# Side-chain swaps in a minibinder against a Paenibacillus ArsR/SmtB regulator

The starting design is an 85-residue minibinder that lays its first and third helices against the target, a metalloregulator ArsR/SmtB family transcription factor from Paenibacillus. Every structure and binding change here is a computed prediction, not a measurement.

Target: MKILLTLEKTANIFKLMGDKNRLTILCLLREKELCVCEIVDFLQTSQSNISQHMRKLKDGGLVKESKRGQWVHYSLTEEFEYFNELIDTLPADIKKDLDQLKPKCTC

Starting design: GLSEEEIMFIVIAQLYREAERQAYRIVNGDEEVNKKEFWKVMDEAMKLLDKIPDPEIAEKVLDLGMEVADEIIEEAKKEKAKRAQ

Computed backbone of the complex, before any changes:
């Protein structure tokens, strides 16, 4: 039971990472929490597109909202941070094969 | 060795990575998945899954990994079609 539940969550995380914009957003959020306007400034796509991606990431459990005064900011969830740590702890020969799973921030 | 949890994670991650590679090819010029390249990754994945004693679990891992790959490839085909407009 636990293994199957974890497996389905893992697959869903990878599905969400399969979009270049969502992958870039996750890369940016690894550096610091950001608001939508800051994310739009880094990506060359519409604010409505970014908002749709943020909805998907939030619904999937990869990002969470926090309020800083009047503004909503996004940060990574503990679950997704654990997912990233799991990649980092794999044996070196396997990790080398998986290096492209970690988003690179090119901003 | 690798735990069953690690094997499951690696198999899905390997299929994800190969799907991303094929998606890049589709968007940047090629119209079809290179089946030979994808088959190589499938073969490596099945070798890892042989270490899982319960074949029902191994089948579900492969099915989920293929779902990830299929979704990524289908999204790439949609992106390619959109850019061609």
């Amino acid at each position: 039971m636990k293994i199957l539940l974890t497996l389905e969550k893992t697959a869903n995380i990878f599905k969400l990472m399969g979009d270049k914009n969502r992958l870039t957003i996750l890369c940016l959020l690894r550096e610091k929490e950001l608001c939508v306007c800051e994310i739009v400034d880094f990506l060359q796509t519409s604010q409505s597109n970014i908002s749709q991606h943020m909805r998907k990431l939030k619904d999937g459990g990869l990002v969470k909202e926090s309020k800083r005064g009047q503004w909503v900011h996004y940060s990574l969830t503990e679950e997704f941070e654990y997912f990233n740590e799991l990649i980092d702890t794999l044996p070196a020969d396997i990790k080398k094969d998986l290096d492209q799973l970690k988003p690179k921030c090119t901003c | 060795g690798l735990s069953e949890e690690e094997i499951m994670f690696i198999v899905i991650a390997q299929l994800y990575r190969e799907a991303e590679r094929q998606a890049y090819r589709i968007v940047n010029g090629d119209e079809e998945v290179n089946k030979k390249e994808f088959w190589k990754v499938m073969d490596e994945a099945m070798k890892l899954l042989d270490k899982i004693p319960d074949p029902e679990i191994a089948e579900k891992v492969l099915d989920l990994g293929m779902e990830v790959a299929d979704e990524i490839i289908e999204e790439a085909k949609k992106e390619k079609a959109k850019r061609a407009q």

On binder helix 1, Phe9 sits in a hydrophobic patch, Tyr16 hydrogen-bonds to the target backbone, and Arg17 pairs with target Asp97. On helix 3, Leu64 and Val68 lie along the target helix running from Leu7 to Lys15. This design is the first running best.

## Ile12 to Thr, Arg17 to Gln

Binder Ile12 touches target Leu7 and Phe14, while Arg17 makes a salt bridge with target Asp97. Claim: this mutant is predicted to bind better than the running best. Agree or disagree?

Result: Disagree; predicted binding is far worse, and no reliable pose emerges. Losing either hydrophobic surface or the charge pair could be responsible.

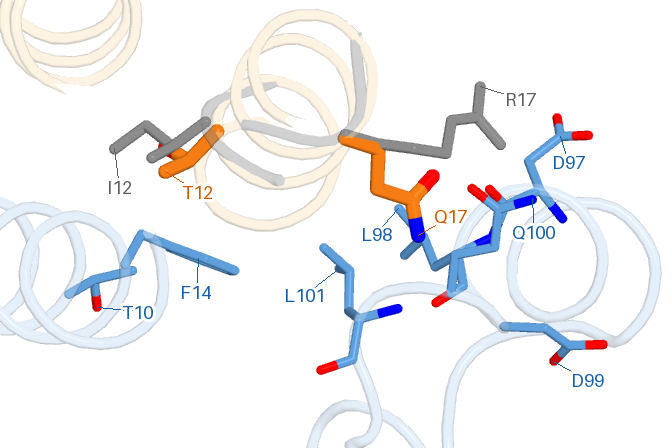
Ile12 to Thr and Arg17 to Gln overlaid on the earlier pose, with old side chains gray, new ones orange, and target residues, including Phe14 and Asp97, blue. The close-ups each come from a single predicted structure, whose polar contacts are dashed; some don't hold up in repeat predictions, and the text doesn't count them.

## Leu15 to Phe, Glu71 to Asp

Binder Leu15 has no lasting target contact, and Glu71 rests against target Lys15. What happens to binding with these swaps?

Result: Predicted binding improves, making this the running best. Asp71 keeps a negative charge beside target Lys15, Phe15 stays off the interface, and binder Ile12 loses target Leu7. These contacts do not explain the gain.

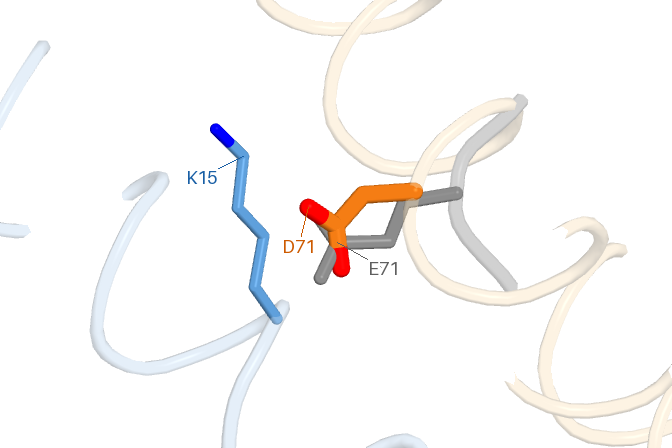
Glu71 to Asp beside target Lys15.

## Glu6 to Ala, Val68 to Ile

Binder Glu6 touches target Met1, and Val68 meets target Ala11, Phe14 and Lys15. Keep, cut, or indifferent?

Result: Cut; modelled binding worsens. Ala6 loses its contact and Ile68 keeps the same partners, but the binder shifts and its Phe9 loses target Thr10, Leu86 and Ile87. The larger isoleucine may nudge the helices out of place.

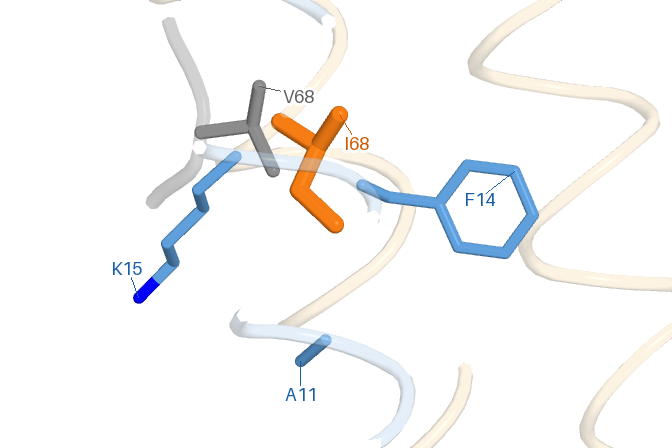
Val68 to Ile with target Ala11, Phe14 and Lys15.

## Glu6 to Asp, Glu75 to Met

Binder Glu6 touches target Met1. Binder Glu75, though near target Asp19, forms salt bridges with target Arg22 and Lys56. Claim: these swaps improve predicted binding. Agree or disagree?

Result: Disagree; computed binding is far worse, and the binder's placement becomes uncertain. Methionine cannot form those salt bridges, a plausible cost, though Asp6 may contribute.

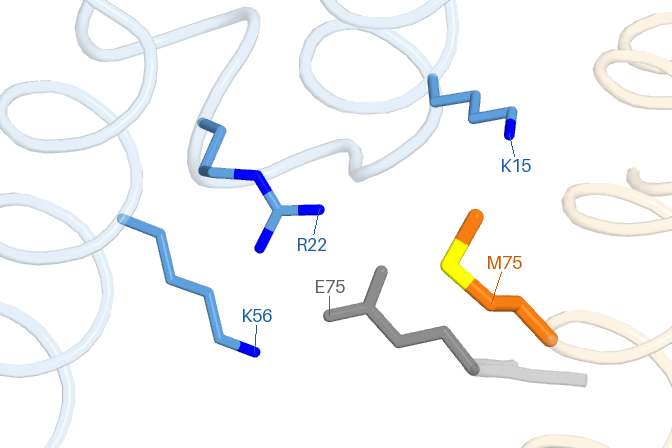
Glu75 to Met with target Lys15, Arg22 and Lys56.

## Leu2 to Thr, Tyr16 to Ile

Binder Leu2, in a loop, touches target Pro91. Binder Tyr16 lies against target Phe14 and Met17, hydrogen-bonding to the latter's backbone. What happens to binding?

Result: Predicted binding deteriorates sharply, leaving no dependable pose. Isoleucine lacks both ring and hydroxyl, which probably matters, although the loop changes too.

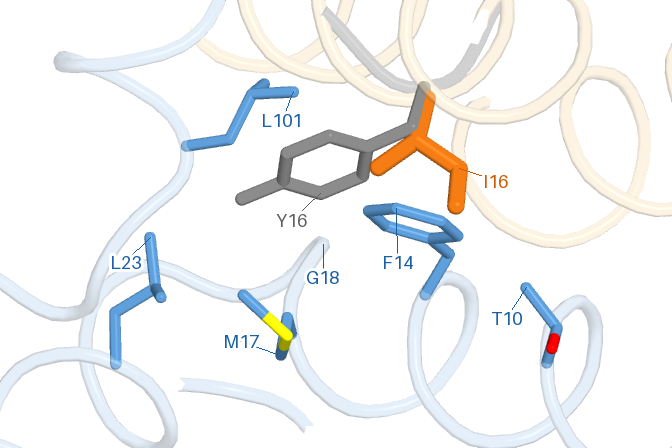
Tyr16 to Ile overlaid on the earlier pose, near target Phe14 and Met17.

## Leu2 to Asn, Tyr16 to Arg

The same binder residues, Leu2 beside target Pro91 and Tyr16 against target Phe14 and Met17, now become more polar. Keep, cut, or indifferent?

Result: Cut; expected binding is far worse, with no trustworthy arrangement. Arginine can donate hydrogen bonds, but its charge may suit these nonpolar neighbours poorly. Asn2 also gives up hydrophobic surface.

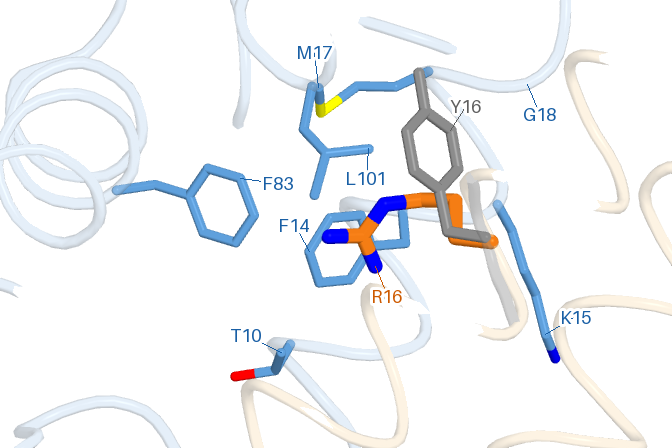
Tyr16 to Arg overlaid on the earlier pose, near target Phe14, Lys15 and Met17.

## Glu5 to Gln, Tyr16 to Phe

Binder Glu5 touches target Ile3, and Tyr16 bonds to the backbone of target Met17. Claim: this mutant is the better predicted binder. Agree or disagree?

Result: Disagree; it is predicted to bind worse. Phe16 meets target Phe14, Met17 and Gly18 without the hydrogen bond, and Gln5 only grazes the target. The milder loss than with Ile16 or Arg16 suggests that ring and hydroxyl both help, though neither is tested alone.

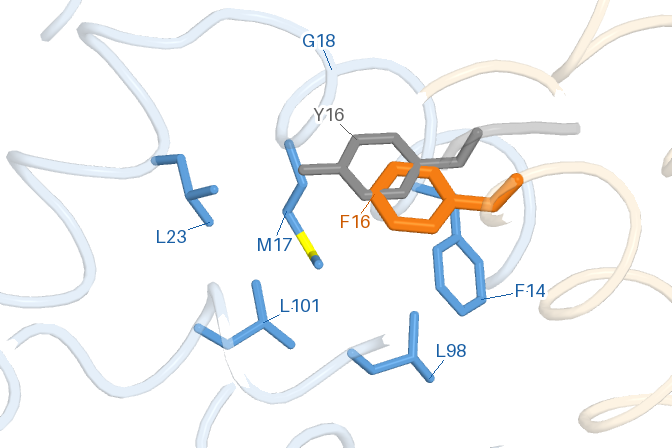
Tyr16 to Phe with target Phe14, Met17 and Gly18.

## Glu6 to Leu, Asp71 to Trp

Binder Glu6 touches target Met1, and Asp71 sits against target Lys15. What happens to binding when both acids become hydrophobic?

Result: Modelled binding falls steeply, and the pose is unresolved. Tryptophan may be too bulky beside the lysine, or either negative charge may be missed.

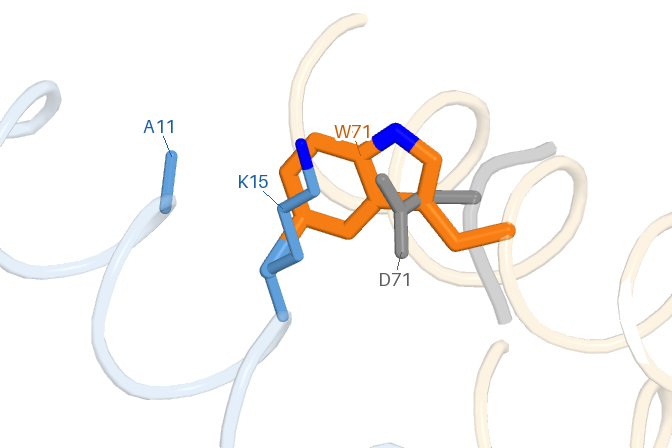
Asp71 to Trp with target Ala11 and Lys15.

## Val61 to Ala, Leu64 to Arg

Binder Val61 brushes target Leu7, while Leu64 contacts target Leu7 and Ala11. Keep, cut, or indifferent?

Result: Cut; predicted binding worsens greatly, with no reliable placement. Shrinking one side chain and charging the other probably spoils helix 3's hydrophobic face.

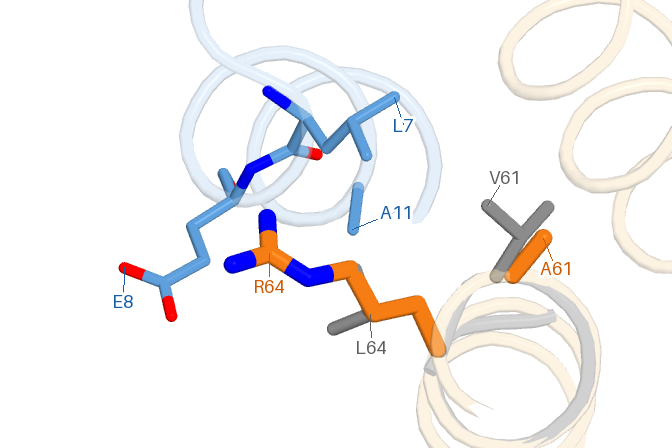
Val61 to Ala and Leu64 to Arg overlaid on the earlier pose, near target Leu7, Glu8 and Ala11.

## Phe9 to Met, Glu75 to Met

Binder Phe9 nestles among target Thr10, Phe14, Phe83, Leu86, Ile87 and Leu90, and Glu75 pairs with target Arg22 and Lys56. Claim: two methionines improve predicted binding. Agree or disagree?

Result: Disagree; computed binding is far worse and the pose uncertain. Flexible methionine may fill the patch less well than a ring, but the lost charge could also matter.

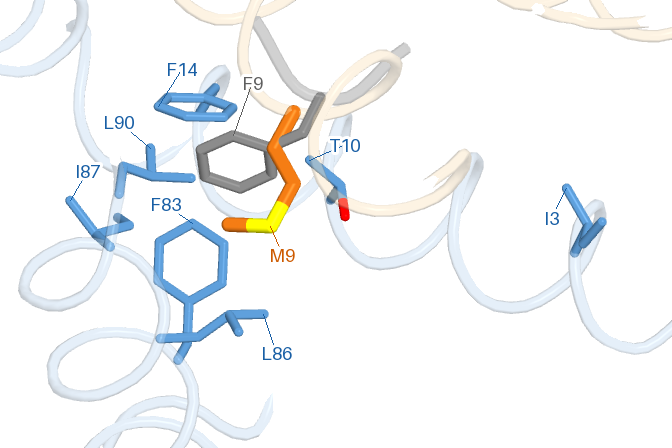
Phe9 to Met among target Phe14, Phe83, Leu86, Ile87 and Leu90.

## Met8 to Ala, Val27 to Ile

On binder helix 1, Met8 leans on target Leu7, while Val27 makes no consistent target contact. What happens to binding?

Result: Predicted binding improves, and these swaps join Phe15 and Asp71 in the running best. Ala8 only skims target Leu7, Ile27 stays off the interface, and binder Lys60 gains target Leu7 and Glu8. Alanine may let helix 3 settle closer, or Ile27 may help internal packing.

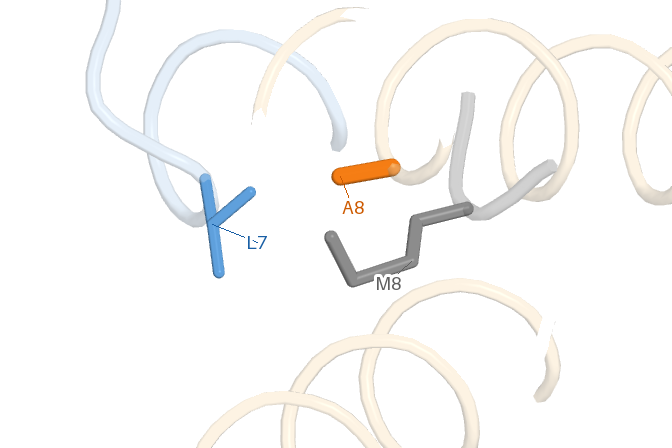
Met8 to Ala beside target Leu7.

## Ile12 to Tyr, Arg17 to Phe

Binder Ile12 now touches target Thr10 and Phe14, while Arg17 meets target Leu98 and pairs with target Asp97. Keep, cut, or indifferent?

Result: Cut; expected binding is far worse, without a dependable pose. Tyrosine may crowd its site and, as with glutamine earlier, phenylalanine cannot supply the salt bridge.

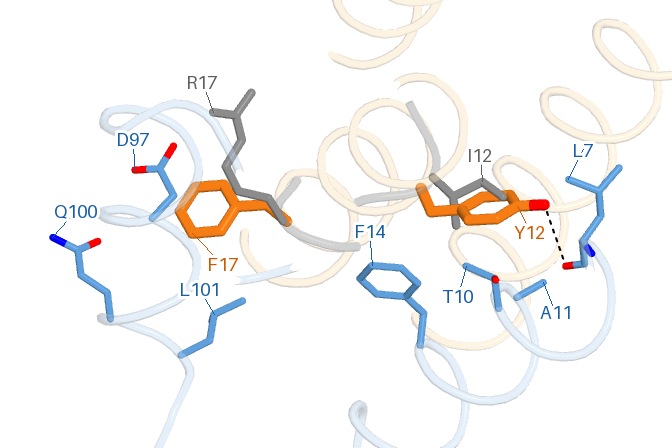
Ile12 to Tyr and Arg17 to Phe with target Thr10, Phe14 and Asp97.

## Lys60 to Asn, Leu64 to Met

Binder Lys60 touches target Leu7 and forms a salt bridge with target Glu8. Binder Leu64 contacts both, plus target Ala11. Claim: predicted binding beats the running best. Agree or disagree?

Result: Disagree; modelled binding is far worse. Met64 keeps the same partners, but Asn60 merely brushes target Leu7. The pose shifts, and binder Phe9 loses target Leu90. The salt bridge may have helped hold the binder in register.

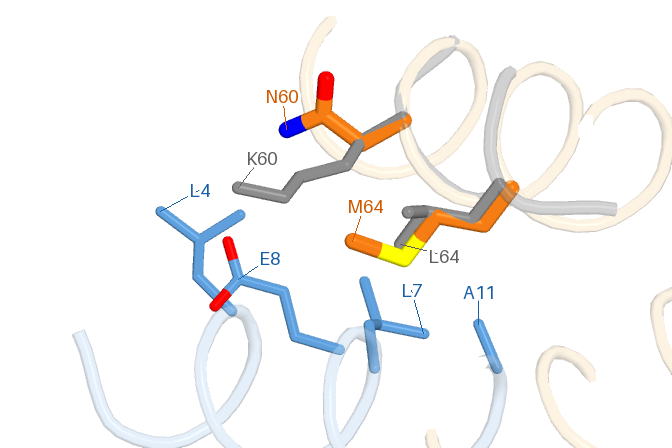
Lys60 to Asn and Leu64 to Met near target Leu7, Glu8 and Ala11, with the old binder overlaid on the new pose.

## Ala13 to Gly, Gln14 to Met

Binder Ala13 sits against target Phe14 and Leu90, and Gln14 touches target Ile94. What happens to binding?

Result: Predicted binding drops sharply. Gly13 only grazes target Phe14 and Leu101, and Met14 has no lasting contact. Glycine removes a contacting methyl group and tends to loosen helices, which may explain part of the loss.

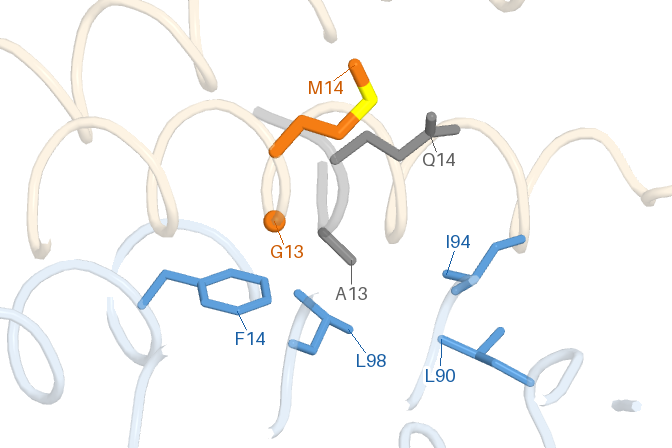
Ala13 to Gly and Gln14 to Met with target Phe14, Leu90 and Ile94.

## Phe9 to Ile, Leu64 to Lys

Binder Phe9 fills the patch around target Phe14 and Phe83, and Leu64 covers target Leu7, Glu8 and Ala11. Keep, cut, or indifferent?

Result: Cut; computed binding worsens greatly. Ile9 reaches only target Leu86. Lys64 retains target Leu7 and Ala11 and adds a salt bridge with target Glu8, apparently too little to offset the vacated patch.

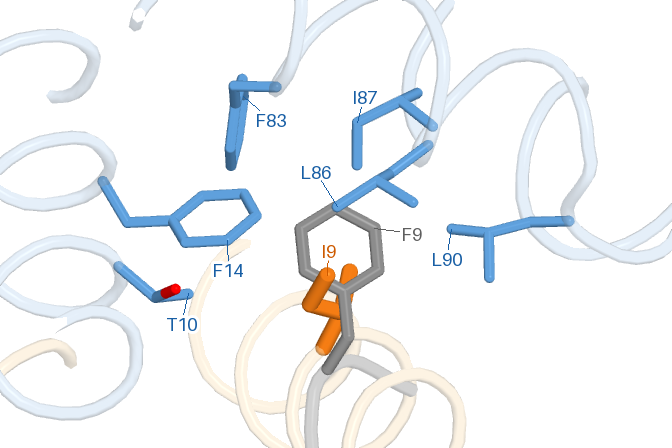
Phe9 to Ile with target Phe14, Phe83, Leu86 and Leu90.

## Gln14 to Val, Tyr16 to Asp

Binder Gln14 touches target Ile94, and the hydrogen-bonded Tyr16 meets target Phe14, Met17 and Leu98. Claim: this mutant is predicted to bind better. Agree or disagree?

Result: Disagree; predicted binding is far worse, with no reliable pose. A short acid probably replaces the ring poorly, and valine may weaken the helix.

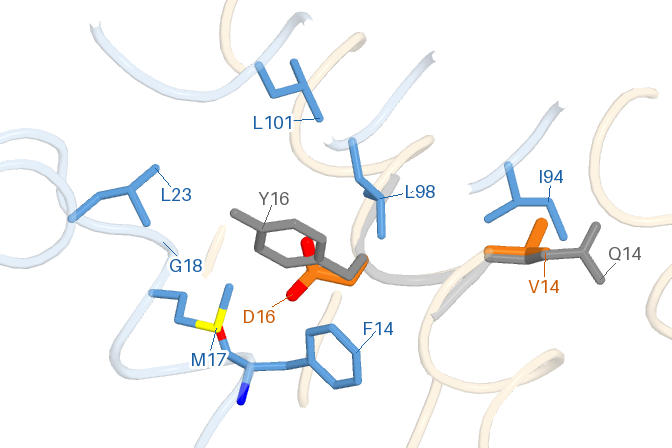
Gln14 to Val and Tyr16 to Asp overlaid on the earlier pose, near target Phe14, Met17 and Ile94.

## What this target wants

The overall best carries Met8 to Ala, Leu15 to Phe, Val27 to Ile and Glu71 to Asp. Its interface is confidently modelled, and it is predicted to bind far better than the start.

Final design: GLSEEEIAFIVIAQFYREAERQAYRIINGDEEVNKKEFWKVMDEAMKLLDKIPDPEIAEKVLDLGMEVADDIIEEAKKEKAKRAQ

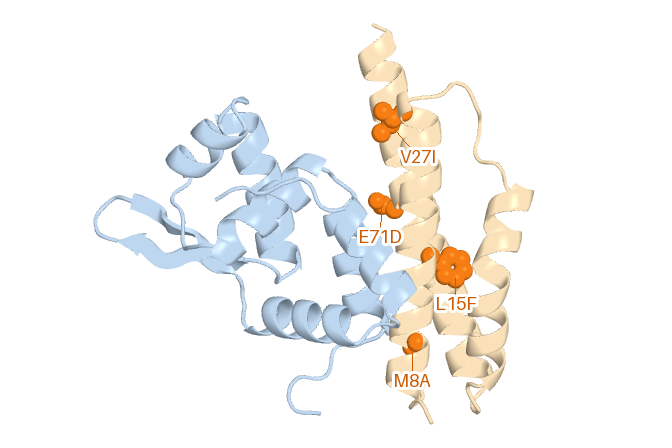
The final complex, with the target pale blue, the binder pale orange, and side chains that differ from the start as orange spheres.

On binder helix 1, the predictions favor Phe9 in the hydrophobic patch, Ile12 and a small Ala13 against target Phe14, Tyr16 for its ring and its hydrogen bond to target Met17, and a positive Arg17 facing target Asp97. On helix 3, they favor nonpolar Leu64 and Val68 flanked by complementary charges: Lys60 for target Glu8, and Glu67 and Asp71 near target Lys15.

Because the swaps come in pairs, each preference is an inference. The predicted gains accompany modest changes outside the central contacts. The predictions argue against removing either aromatic anchor, putting glycine in helix 1, charging the hydrophobic face, or replacing charged partners, including binder Glu75, with neutral side chains.